The target is an anti-sigma K factor RskA C-terminal domain-containing protein from Streptomyces.

Target sequence: MVASASRGRAVVTLSGYGEPPGDRVRQLWVMRPGAEPRSLGLFDGDTPLVAAGLSRSATSLAVTVEPGGGSDLPTTEPVVQLALESVGFGE

Starting minibinder sequence: SKLLRRYYTRIIELVIIYDNKVGGHKDPEFIKLFDKLVDVVEAGLDNVPSFESFLKDFIKVLKKKNPKAYKEFMKELKKIEKDYKAAQ

Folding the sequences together gives this model.
């Protein structure tokens, strides 16, 4: 998982994960201290995902595998996480 | 095609890696390129001329701003192109 973020937007890629089993999808979340995860969208296979509306309080991105159509909150353990500080976000 | 989308996605991944490596979020020229990348991705990677225009501009700015990173980027890009040609 790699990401680049600027001005409250991110471009996120997943490589080498293959297709999710069955009807499942990979879902991107933003993590913030003291708040529930917020959905940033669903991956369409290996295609990059554009995420918007990232607040300055955001600390990390996480990816989970969810039922088809996605979930309101993560129902599985993250398969990958990325600290937003590591890509210069919030500087 | 599915193969072409995977090829462009691997190139975009490489672009993101080198944008981060060179501190692109601090440089107005790389910030403008990030905006173009967002547009290309939101269009669904179906517009070949738009993607290729973006890549040419990114390579040009990378070569100007960081020749060492440019050399490394081009080496990795050639590997991605070789893999794509082999898969056709």
């Amino acid at each position: 998982m790699v990401a680049s973020a600027s001005r409250g937007r991110a471009v996120v890629t997943l490589s080498g994960y293959g297709e999710p089993p069955g009807d499942r999808v990979r879902q991107l979340w933003v993590m913030r201290p003291g708040a529930e995860p917020r959905s940033l969208g669903l991956f369409d296979g290996d295609t990059p995902l554009v995420a918007a509306g990232l607040s300055r309080s955001a600390t990390s991105l996480a990816v989970t595998v969810e039922p088809g159509g996605g979930s309101d909150l993560p129902t599985t353990e993250p398969v990958v996480q990325l600290a937003l500080e590591s890509v210069g976000f919030g500087e | 095609s599915k193969l072409l989308r995977r090829y462009y996605t691997r190139i975009i991944e490489l672009v993101i890696i080198y944008d981060n490596k060179v501190g692109g979020h601090k440089d107005p020229e790389f910030i403008k390129l990030f905006d173009k990348l967002v547009d290309v991705v939101e269009a669904g990677l179906d517009n070949v001329p738009s993607f290729e225009s973006f890549l040419k501009d990114f390579i040009k700015v990378l070569k100007k701003k960081n020749p060492k990173a440019y050399k490394e980027f081009m080496k990795e890009l050639k590997k991605i192109e070789k893999d794509y040609k082999a898969a056709q």

All structures and binding effects described here are computational predictions rather than measurements.

## Candidate 1

Our model estimates that R6→K, F34→A and E42→F together diminish binding, so the starting design remains the current lead. On binder helix 2, F34 lies against target S4, A5, S6 and R9 through V11, whereas alanine only grazes target V2 and A3, and the binder shifts position. Binder F42 adds contact with target R9, while K6 loses a marginal one with target D46. Removing the ring is a plausible cause, although it is not isolated.

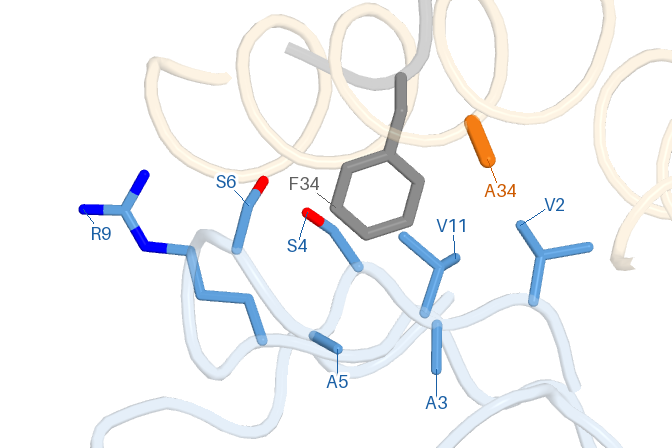
F34→A beside target V2 through S6, R9 and V11, with the old side chain gray, the new one orange and target residues blue. Here and below, any dashes link polar atoms that lie close in one sampled model; the text goes by what most predictions agree on, which may be fewer bonds.

## Candidate 2

Set against the current lead, H25→Y with F58→Q is predicted to be equivalent, and neither is kept. In the binder loop after helix 1, tyrosine preserves histidine's packing against target G88 and E91 and adds V87, perhaps offsetting the lost hydrogen bond to E91. Binder position 58, on helix 3, makes no lasting contact.

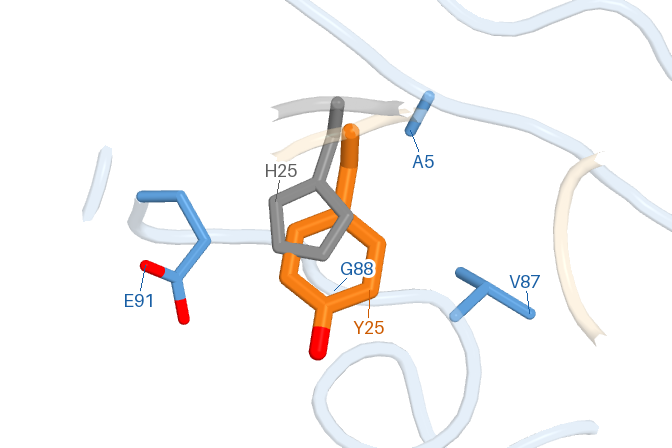
H25→Y beside target V87, G88 and E91.

## Candidate 3

The binder with T9→L, N20→K and N47→H is a weaker predicted hit than the current lead and is dropped. On helix 1, leucine extends position 9's contact from target P48 to T13 and D46, but lysine gives up asparagine's hydrogen bond to the target A3 backbone and merely brushes target S86. Binder loop position 47 stays off the interface, so suspicion falls on the helix 1 substitutions.

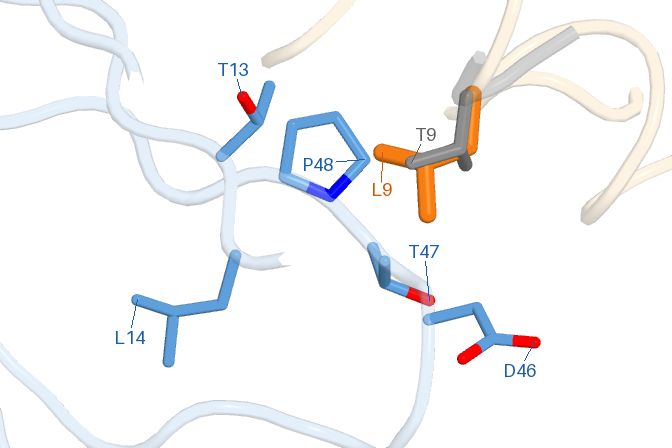
T9→L beside target T13, D46 and P48.

## Candidate 4

Our model estimates that T9→L alone diminishes binding, and threonine stays. Leucine keeps target P48 and adds D46, yet binder H25 loses its hold on target E91, and binder L37 leaves target V11. A bulkier residue here may disturb how distant parts of the interface fit.

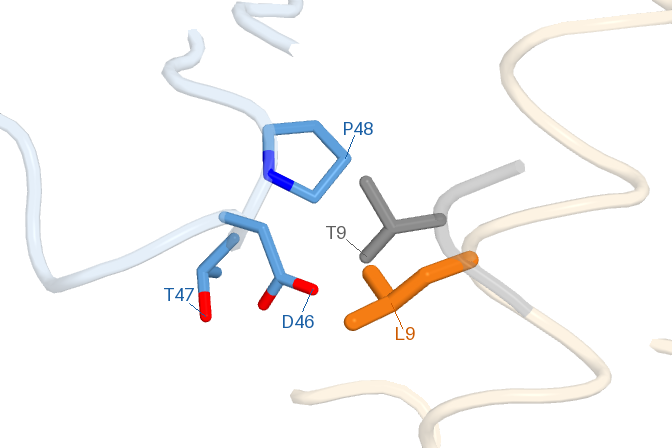
T9→L beside target D46, T47 and P48.

## Candidate 5

Compared with the current lead, E13→L with F34→R is predicted to be worse and is discarded. Leucine on helix 1 touches target S15 but cannot reproduce glutamate's hydrogen bond to it. Arginine abandons phenylalanine's broad patch for target V2 and the V87 backbone. The binder moves, and its I16 loses target A3, S4 and V11. Either change in polarity could be responsible.

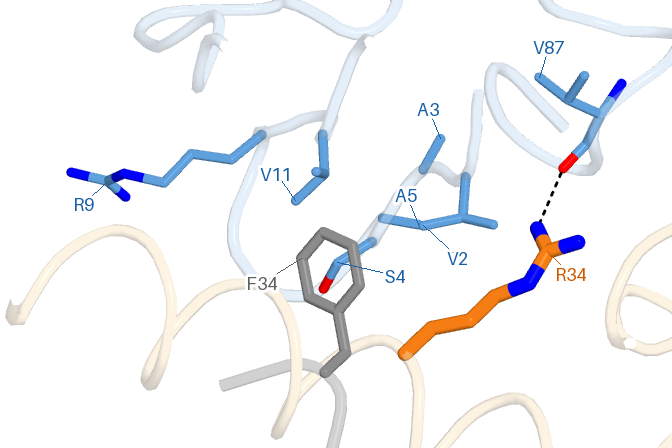
F34→R with target V2 through A5, R9, V11 and V87.

## Candidate 6

The binder with D19→F and F51→M is a stronger predicted hit and becomes the current lead. On helix 1, aspartate's hydrogen bond to target S4 gives way to phenylalanine packing against target V2, a natural hydrophobic pairing. Contacts regroup around the start of the target chain: binder I16 and N20 engage target M1, and binder F34 reaches target V2, although binder E13 loses target V2 and S15. Position 51 on helix 3 has no stable target contact, making D19→F the likelier, though unproven, contributor.

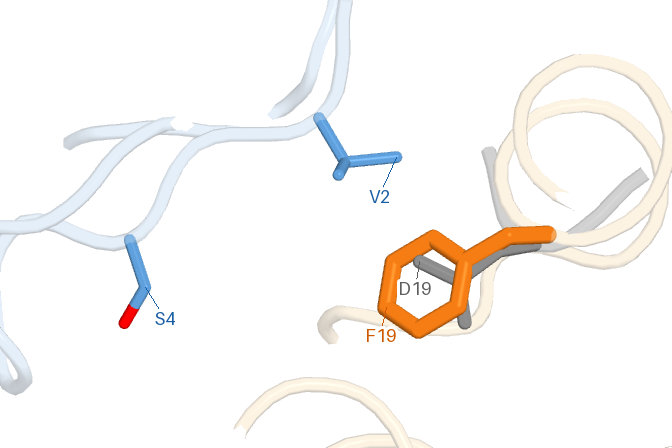
D19→F beside target V2 and S4.

## Candidate 7

Our model estimates that T9→H with F34→I greatly diminishes binding, and neither is retained. Histidine adds target T47 to the existing P48 contact. Isoleucine keeps target A3 and S4 but loses V2, R7 and R9, which the ring also reaches. This smaller footprint may explain the decline, but the pair does not separate the two effects.

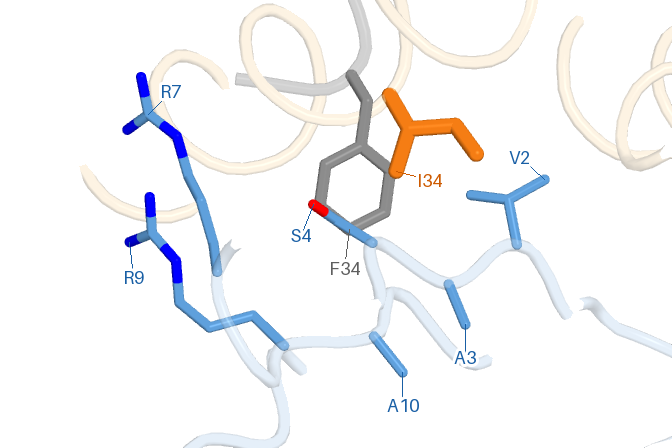
F34→I with target V2, A3, S4, R7 and R9.

## Candidate 8

Relative to the current lead, the combination of E13→D, I31→V and D35→E is predicted to be worse and is set aside. Aspartate replaces packing against target T13 with hydrogen bonds to T13 and S15. On helix 2, position 35 switches its salt bridge from target R7 to R9, while position 31 still only skims R7. Binder I16, F19 and N20 lose their recently gained contacts with target M1 or V2, which may outweigh the new bonds.

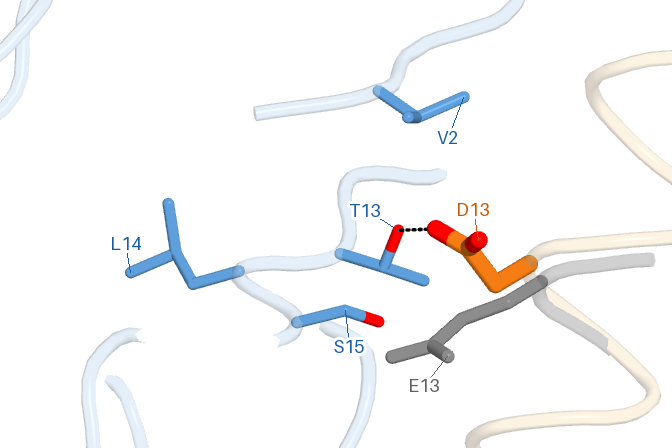
E13→D with target V2, T13, L14 and S15.

## Candidate 9

The binder with F34→I alone is a far weaker predicted hit than the current lead, so phenylalanine stays. Isoleucine retains target V2, A3 and S4 but again misses R7 and R9. This substitution is thus sufficient for a large loss without T9→H. Hydrophobicity alone appears inadequate: a flat aromatic ring can lie along arginine side chains and span a surface that a shorter, branched residue cannot.

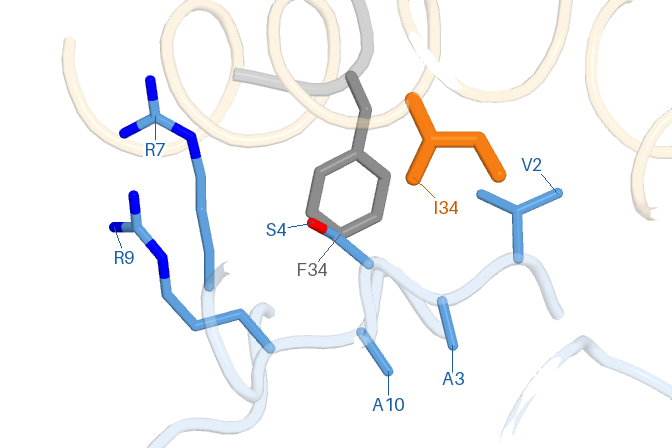
F34→I with target V2 through S4, R7, R9 and A10.

## Candidate 10

Our model estimates that E13→D, I31→L and V38→D together diminish binding, leaving the current lead unchanged. Binder D13 again bonds to target T13 and S15, L31 rests more fully against target R7, and D38 on helix 2 adds a salt bridge to target R9, while binder F34 loses target S4. These mostly favorable contacts do not readily explain the result. One possibility is the cost of placing a charge against nonpolar target V50.

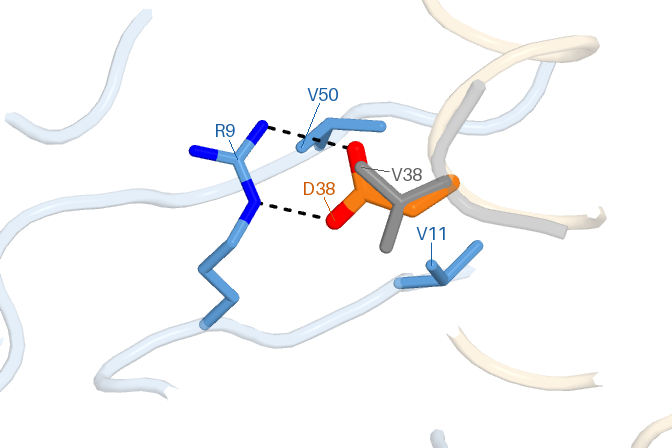
V38→D beside target R9, V11 and V50.

## Candidate 11

Against the current lead, N20→R is predicted to be far worse and is rejected. Asparagine hydrogen-bonds to the target M1 backbone, whereas the longer arginine reaches target V87 and the S86 backbone. Binder I16 loses target M1, and binder F19 and F34 lose target V2. Since lysine also forfeits a backbone bond in candidate 3, a short amide seems better suited to holding the start of the target chain.

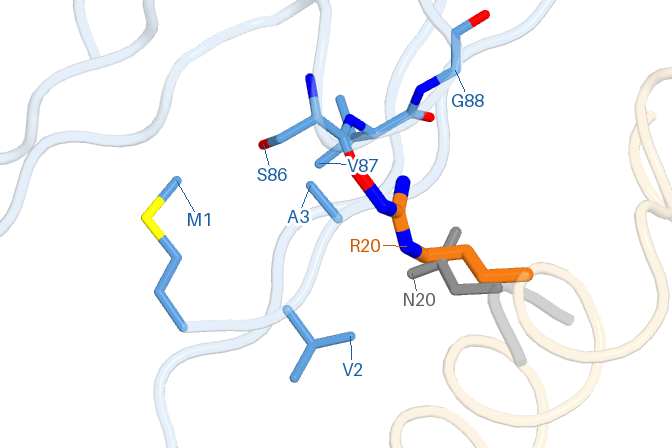
N20→R with target M1, V2, S86 and V87.

## Candidate 12

The binder with I31→L alone is a stronger predicted hit and takes over as the current lead. Isoleucine lightly touches target R7, and leucine lightly touches both S4 and R7, a difference too small to explain the gain. The result does suggest that the loss in candidate 10 arises from one or both of its aspartates.

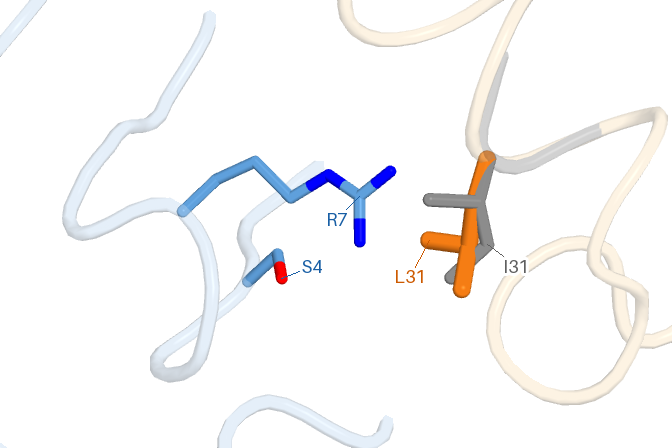
I31→L beside target S4 and R7.

## Candidate 13

Our model estimates that A43→I leaves binding essentially unchanged, and it is not adopted. Neither side chain at this helix 2 position consistently meets the target, so the added hydrophobic bulk presumably finds no partner.

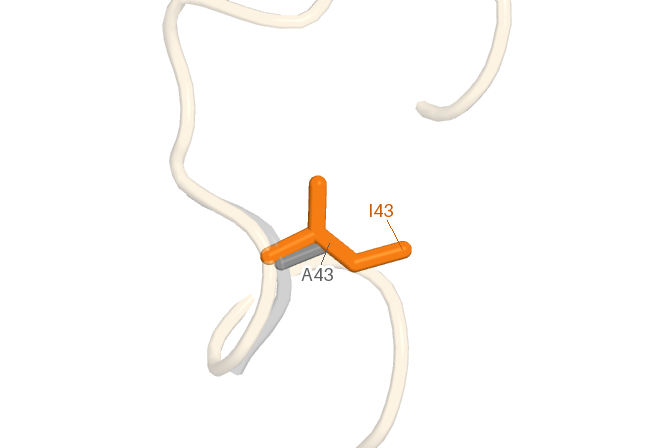
A43→I, with no target residue close enough to be drawn.

## Candidate 14

Compared with the current lead, E29→D is predicted to be equivalent, and glutamate stays. The substitution shortens a helix 2 side chain while preserving its charge, and neither form has a persistent target contact.

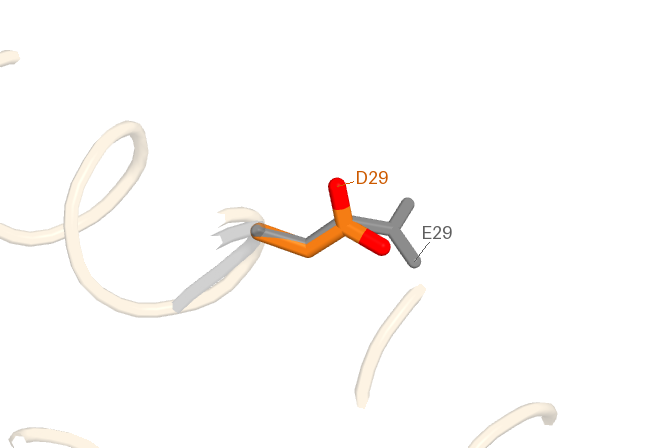
E29→D, with no target residue near enough to show.

## Candidate 15

The binder with A43→I and A69→L is a predicted hit comparable to the current lead, which is retained. Position 69 on helix 4, like position 43, remains outside the interface even when enlarged.

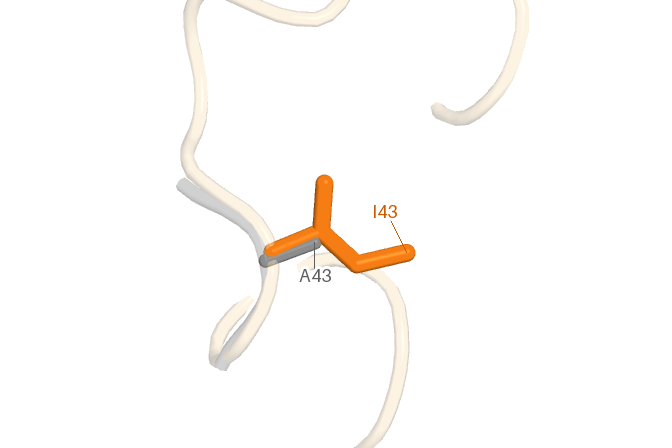
A43→I, with no target residue within drawing range.

## Candidate 16

Our model estimates that R5→E, G23→K and S50→A together boost binding, and all three enter the current lead. On helix 1, arginine's salt bridge to target D44 gives way to a glancing contact between glutamate and target T47. Binder positions 23, in a loop, and 50, on helix 3, have no stable target contact before or after. The contacts do not explain the improvement, and no single substitution can be credited.

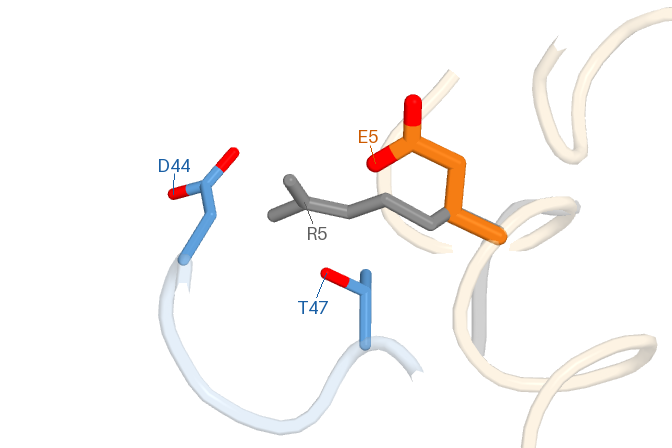
R5→E beside target D44 and T47.

## Candidate 17

Set against the current lead, I16→K is predicted to be worse, and isoleucine stays. Lysine preserves this helix 1 position's packing against target M1 and V2 and adds a hydrogen bond to target T13, while binder K26 gains a salt bridge to target E91. The cost of partly burying a charge among nonpolar residues may exceed these gains.

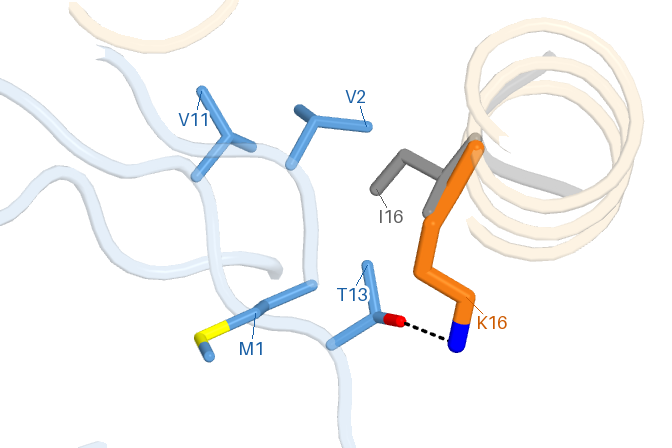
I16→K with target M1, V2, V11 and T13.

## Candidate 18

The binder with E13→N, H25→Y and D35→W is a far weaker predicted hit than the current lead and is discarded. Asparagine bonds to target T13 rather than S15, and tyrosine loses target E91. Tryptophan spreads over target S6, R7 and R9 but removes the R7 salt bridge, and it may crowd its neighbors, since binder F34 loses target R7 and binder V38 loses target R9. The individual effects remain unresolved.

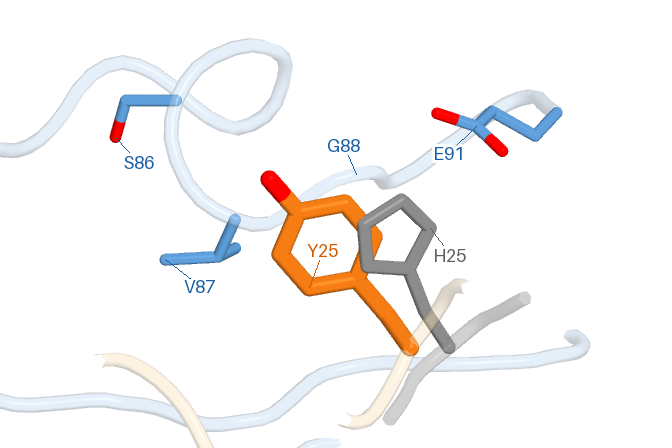
H25→Y beside target S86, V87, G88 and E91.

## The resulting design

The best design overall is candidate 16, which carries R5→E, D19→F, G23→K, I31→L, S50→A and F51→M. It is predicted to bind far better than the starting design, and its interface is modelled with confidence.

Final sequence: SKLLERYYTRIIELVIIYFNKVKGHKDPEFLKLFDKLVDVVEAGLDNVPAMESFLKDFIKVLKKKNPKAYKEFMKELKKIEKDYKAAQ

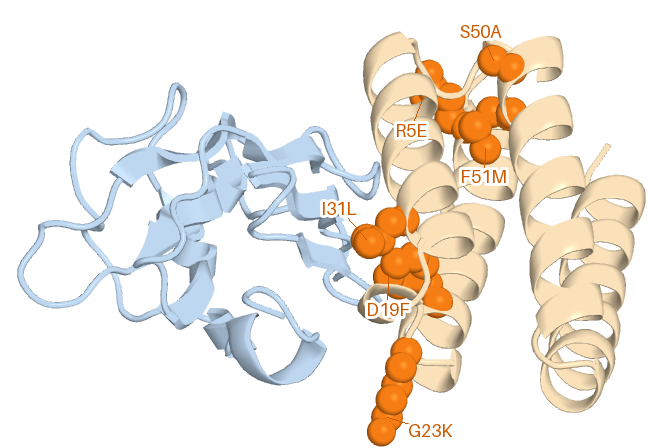
The whole final complex, with the target pale blue, the binder pale orange and side chains that differ from the start as orange spheres.

The predictions favor a binder whose first two helices enclose the start of the target chain. The clearest preferences are phenylalanine at binder position 34, spanning target V2, A3, S4, R7 and R9, and a short amide at position 20, bonded to the target M1 backbone. Nonpolar binder I16 and, probably, F19 support this region, while leucine is preferred to isoleucine at position 31.

Around this center, binder T9, I12, L37, V38 and V41 cover the largely nonpolar surface of target V11, P48 and V50. Polar links join binder R6 to target D46, binder E13 to target S15, binder H25 to target E91, and binder D35 and E42 to target R7 and R9, respectively, although none is tested alone.

The predictions disfavor replacing the ring at binder position 34, introducing long cationic side chains at 16 or 20, and enlarging T9 to leucine. Less certainly, they disfavor altering binder E13 or D35 or placing a charge at 38. Above all, they favor preserving the fit around target M1, V2, R7 and R9 over adding a local contact at its expense.